User: The target is molybdenum cofactor guanylyltransferase from Rhodopseudomonas palustris: MFGRRSMADPPAPPAIILAGGLAQRMGGGDKALRMVGGRTLLALVIDRLASQCDILALSANGDPARFADYDLPVIADPVDGFRGPLAGVLAGLDWVAEHRPAARWMLSTPADCPFLPRDLVARLHQARIDQQADIAVAASAGRSHPVIALWPVGLRIDLRRALLADDIRKVDRFTARYPRAMAEWPVEPADPFFNANTPQDLAEAEGLAMREPD

The starting binder is a nanobody: QLQLQESGPGLVKPSETLSLTCTVSGGSVNEENVRWSWIRQPPGKGLEWIGLIVHGGLTNYNPSLENRVTISVDTSKNQFSLKLSSVTAADTAVYYCARIDRDSYSSLEAAYRGQGTLVTVSS

How does it sit on the target?

Model: The structures and outcomes here are model predictions, plausible but unverified by experiment. Numbering runs sequentially along each chain, without an antibody scheme.

The binder's CDR1 and CDR2 loops meet the target around Gln132, while its framework lies against target residues Ala176 to Pro179. CDR3 reaches a largely charged surface that includes target Arg104, Arg128, Asp158 and Arg161. Each candidate is compared with the template, the best design so far.

User: Binder Arg102, in CDR3, rests on target Gln132, near the like charge of Arg5. What does Arg102Met do?

Model: It scores below the template, with no reliable pose. Any relief from charge repulsion apparently fails to make up for losing arginine's contact.

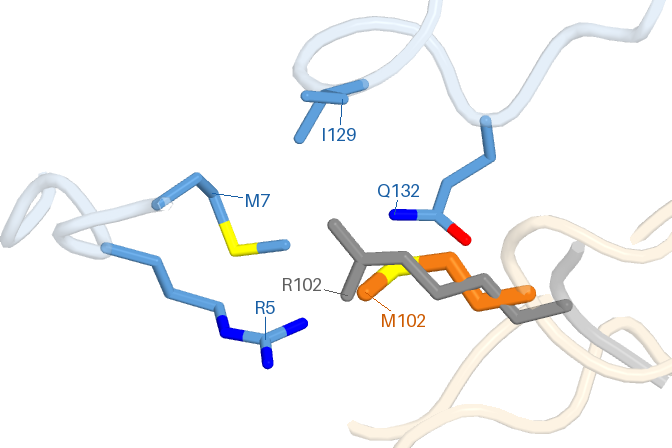
Arg102Met near target Arg5 and Gln132, with the old side chain gray, the new one orange and target residues blue. The close-ups each come from a single predicted structure, whose polar contacts are dashed; the description keeps to bonds found in a majority of the models.

User: In CDR3, Asp103 touches target Met7, forms a salt bridge with Arg128 and hydrogen-bonds through its backbone to Arg104. What about Asp103Pro?

Model: The swap is predicted to be very damaging, and the binder's placement becomes uncertain. Proline removes the charge and constrains the backbone, either of which could matter.

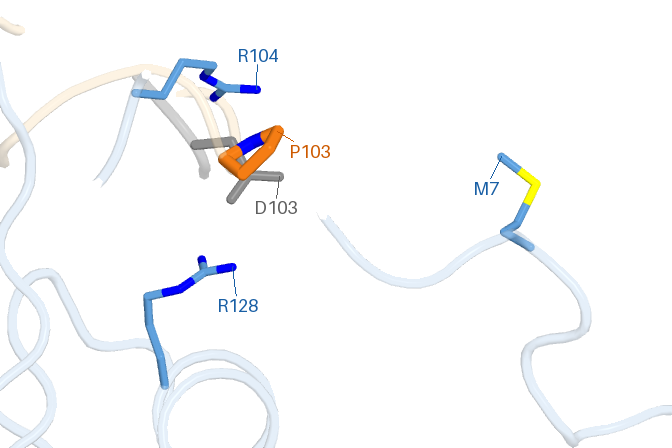
Asp103Pro beside target Met7, Arg104 and Arg128.

User: And Asp103Gly, amid those same contacts?

Model: This candidate scores far below the template and has no dependable pose. With flexible glycine and rigid proline both faring badly, the missing carboxylate is a likely common cause.

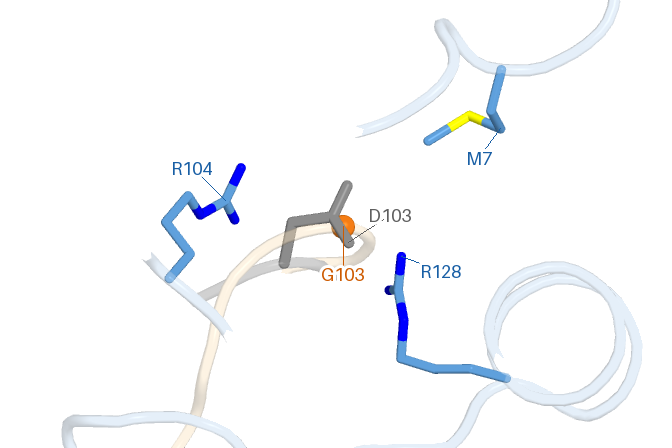
Asp103Gly with target Met7, Arg104 and Arg128.

User: CDR3's Leu108 lies against target Tyr178. How does Leu108Ile fare?

Model: It is predicted to be damaging, and no clear pose emerges. Isoleucine branches closer to the backbone, which may fit poorly here.

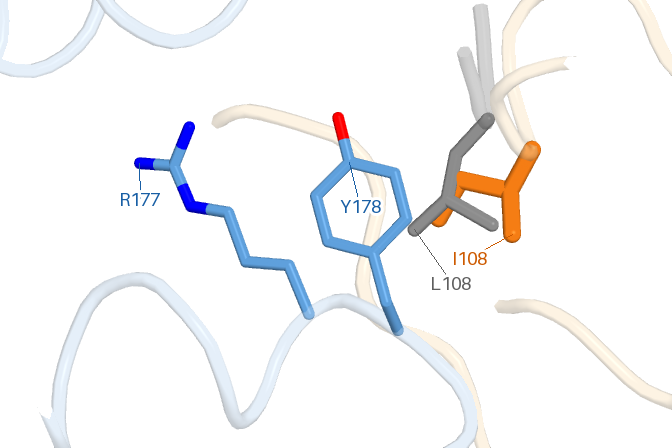
Leu108Ile beside target Arg177 and Tyr178.

User: Tyr105, in CDR3, hydrogen-bonds to target Arg104 and touches target Trp105 and Pro152. What about Tyr105Phe?

Model: The swap is predicted to be advantageous, and this candidate becomes the template. The ring now nestles among target Asp134, Pro152, Gly154, Leu155 and Tyr178, while binder Ser107 leaves target Asp158. Without a hydroxyl to satisfy, the ring probably settles more easily into this partly nonpolar pocket.

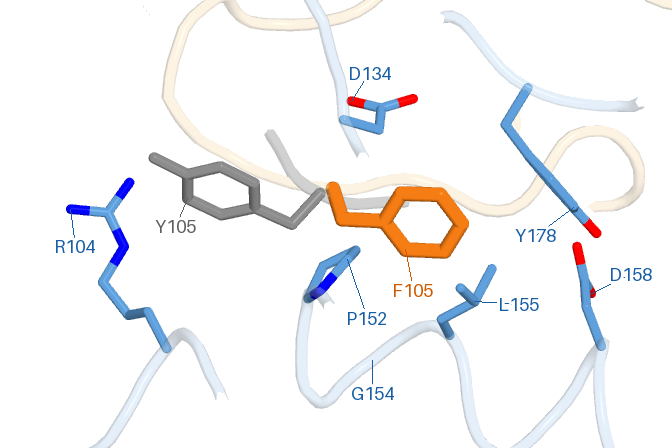
Tyr105Phe among target Arg104, Pro152, Leu155 and Tyr178.

User: What does Phe105Ser do in that pocket?

Model: It scores far below the template, leaving the pose in doubt. Small, polar serine presumably cannot replace the ring's packing.

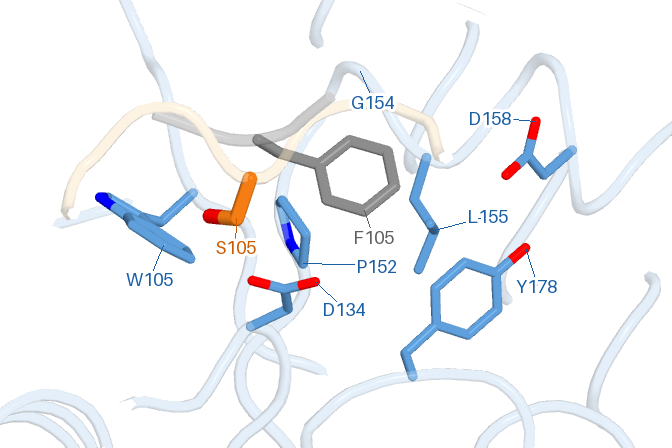
Phe105Ser among target Pro152, Leu155 and Tyr178.

User: Back at the binder's contact with target Tyr178, what about Leu108Val?

Model: Valine scores below leucine. It touches target Arg177 and forms a backbone-to-backbone hydrogen bond with it. Binder Ser107 takes over the Tyr178 contact, but binder Asp103 loses its salt bridge. As with isoleucine, early branching may unsettle the loop.

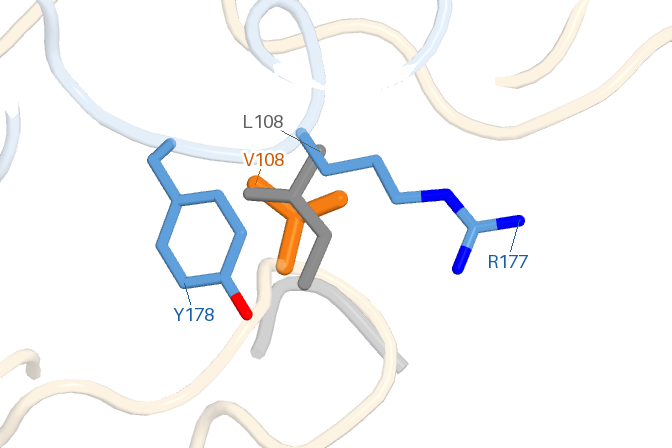
Leu108Val near target Arg177 and Tyr178, with the old binder laid onto the new pose.

User: CDR3's Ser104 only grazes target Arg104. How does Ser104Ile compare?

Model: It scores above the template and is carried forward. Isoleucine merely brushes target Arg104 and Asp134, so the contacts do not explain the gain.

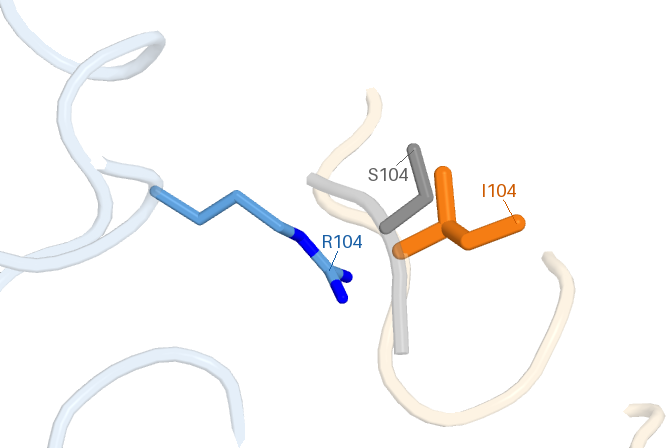
Ser104Ile beside target Arg104.

User: Binder Asp103 still bonds to target Arg104 and Arg128. What happens with Asp103Ile?

Model: This is predicted to be highly damaging. Isoleucine only skims Arg104, and binder Asn60 loses a hydrogen bond to the backbone of target Arg180. Like proline and glycine, isoleucine cannot pair with Arg128, again suggesting that the charge matters.

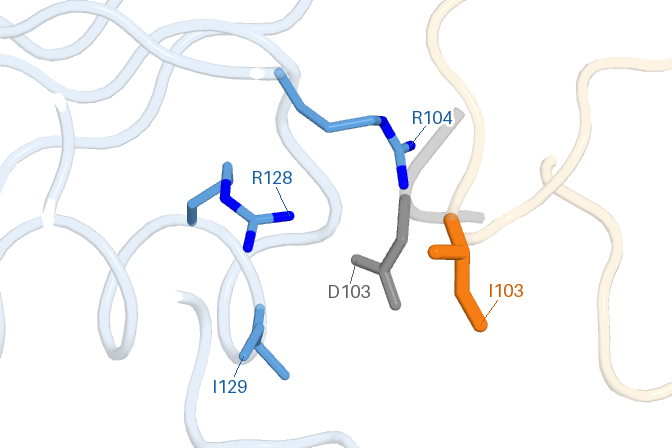
Asp103Ile near target Arg104 and Arg128.

User: Glu109, in CDR3, forms a salt bridge with target Arg161 but lies near acidic Asp158. What about Glu109Lys?

Model: The candidate scores far below the template and cannot be placed reliably. Turning attraction to Arg161 into repulsion probably outweighs any benefit near Asp158.

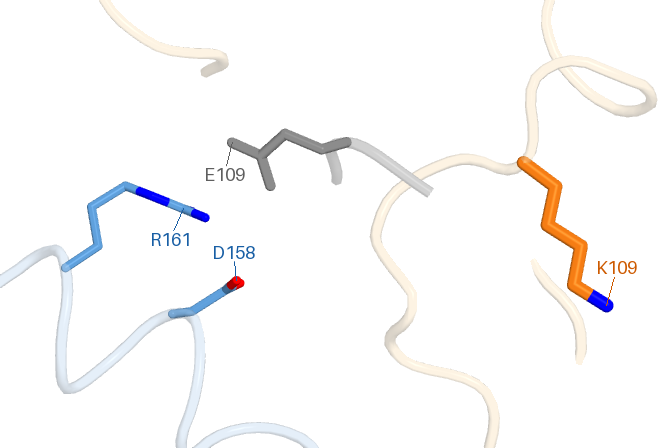
Glu109Lys laid onto the earlier design's pose, near target Asp158 and Arg161.

User: CDR1's Arg35 rests on target Gln132, hydrogen-bonds to its backbone and pairs with Asp134. How does Arg35Asn do?

Model: It is predicted to be severely damaging, with no trustworthy pose. Neutral asparagine cannot form the salt bridge and is probably too short for the other contacts.

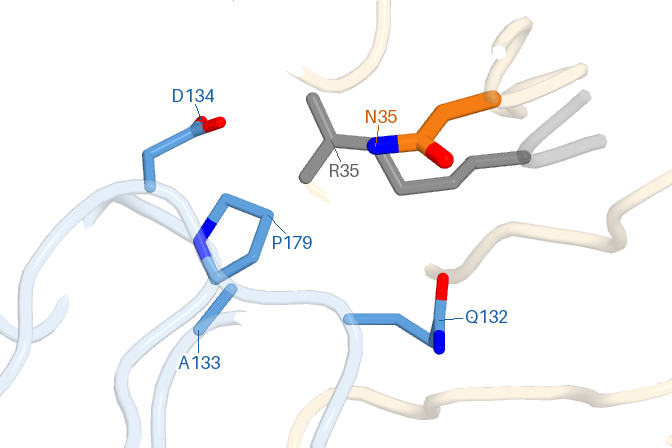
Arg35Asn beside target Gln132 and Asp134.

User: Asn60, in CDR2, hydrogen-bonds to the target backbone at Gln131 and Arg180. And Asn60Leu?

Model: Leucine scores far below asparagine. It leans on target Pro179, but its side chain cannot make hydrogen bonds, which likely explains the drop.

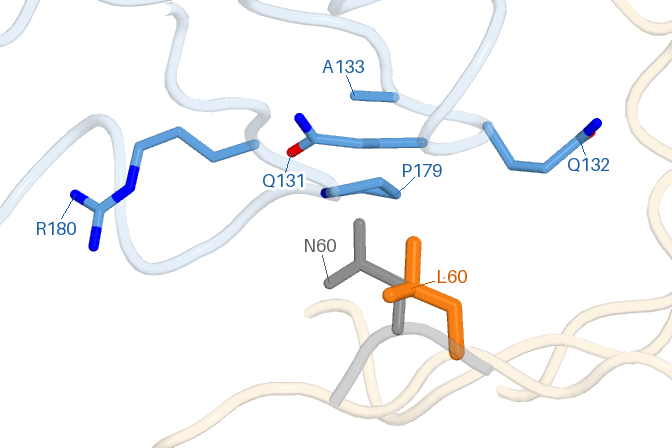
Asn60Leu with target Gln131, Pro179 and Arg180.

User: Binder Phe105 occupies the pocket by target Leu155 and Tyr178. What does Phe105Val do?

Model: The swap is predicted to be very damaging. Valine retains only target Asp134 and Pro152, and binder Asn60 loses its bond to target Arg180. Valine seems too short to span the pocket.

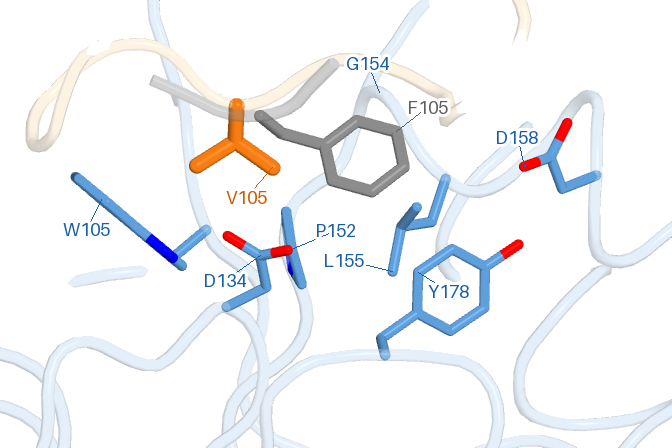
Phe105Val among target Asp134, Pro152 and Tyr178.

User: And Phe105Leu, in the same pocket?

Model: It too scores far below the template. Leucine hardly reaches target Asp134 and Pro152, and binder Asp103 loses its salt bridge. The pocket appears to need a flat ring as well as hydrophobicity.

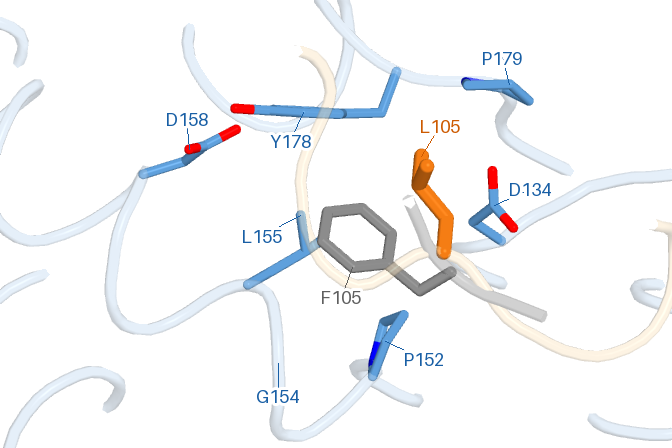
Phe105Leu among target Asp134, Pro152 and Tyr178.

User: CDR2's Leu58 sits against target Gln132. What about Leu58His?

Model: Histidine is predicted to be advantageous and joins the template. It makes no lasting target contact, and binder Arg102 also leaves Gln132. The contacts offer no explanation, though a more polar residue may suit a position facing water.

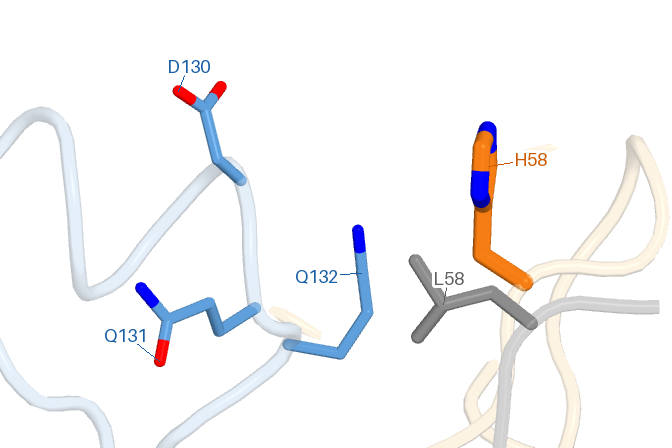
Leu58His near target Asp130, Gln131 and Gln132.

User: Binder Asn60 now hydrogen-bonds to the backbone of target Gln131. How does Asn60His fare?

Model: It scores far below the template, and its pose is uncertain. Histidine can make hydrogen bonds, unlike leucine, so asparagine's size and geometry probably matter too.

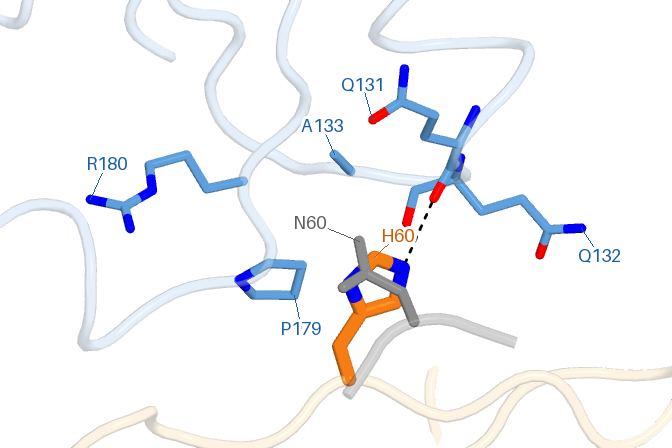
Asn60His with target Gln131, Pro179 and Arg180.

User: Leu52, in CDR2, contacts target Gln132 and Pro179. What does Leu52Asp do?

Model: It is predicted to be strongly damaging. Aspartate holds no steady contact, and the interface shifts. Binder Trp49, Asn60 and Ser107 gain hydrogen bonds, but Arg35 stops packing against target Gln132, Asp103 loses its salt bridge and Phe105 leaves target Tyr178. A charge probably sits poorly against the nonpolar ring of Pro179.

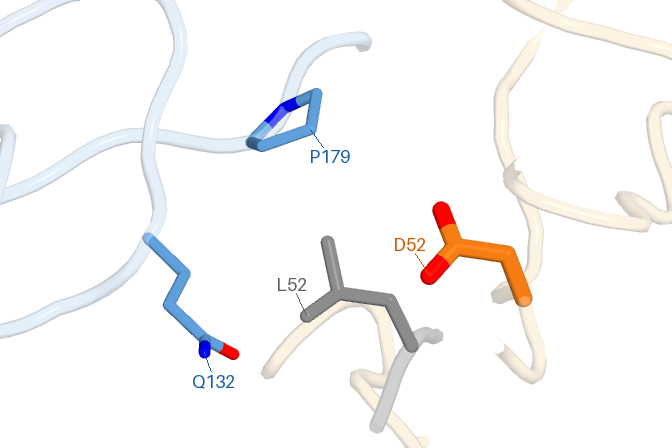
Leu52Asp beside target Gln132 and Pro179.

User: Which design is best overall?

Model: The one carrying Tyr105Phe, Ser104Ile and Leu58His scores far above the start, with an interface predicted at moderate confidence. Its sequence is: QLQLQESGPGLVKPSETLSLTCTVSGGSVNEENVRWSWIRQPPGKGLEWIGLIVHGGHTNYNPSLENRVTISVDTSKNQFSLKLSSVTAADTAVYYCARIDRDIFSSLEAAYRGQGTLVTVSS

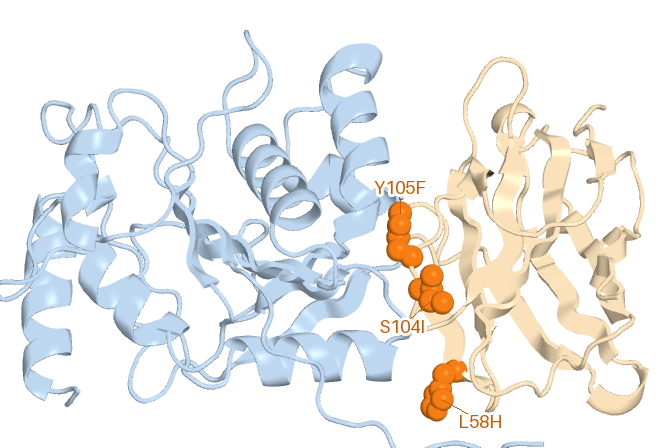
The final complex, with the target pale blue, the binder pale orange and the Leu58His, Ser104Ile and Tyr105Phe side chains as orange spheres.

User: What does this target want from a binder?

Model: The predictions favor complementary charges: binder Arg35 against target Asp134, Asp103 against target Arg128, and Glu109 against target Arg161. They favor phenylalanine at binder position 105 for the pocket lined by target Pro152, Leu155 and Tyr178, nonpolar leucine at 52 against target Pro179, and asparagine's compact amide at 60 for bonding to the target backbone.

Binder Ile104 and His58 are preferred despite little contact, and arginine is preferred to methionine at 102. Binder Trp49 lies against target Tyr178 and Pro179, and Glu32 pairs with target Arg4, but no swap tests either.

The predictions argue against removing or reversing the tested salt bridges, replacing the ring at 105 with a small or aliphatic side chain, placing an acid at 52, using leucine or histidine at 60, and branching close to the backbone at 108.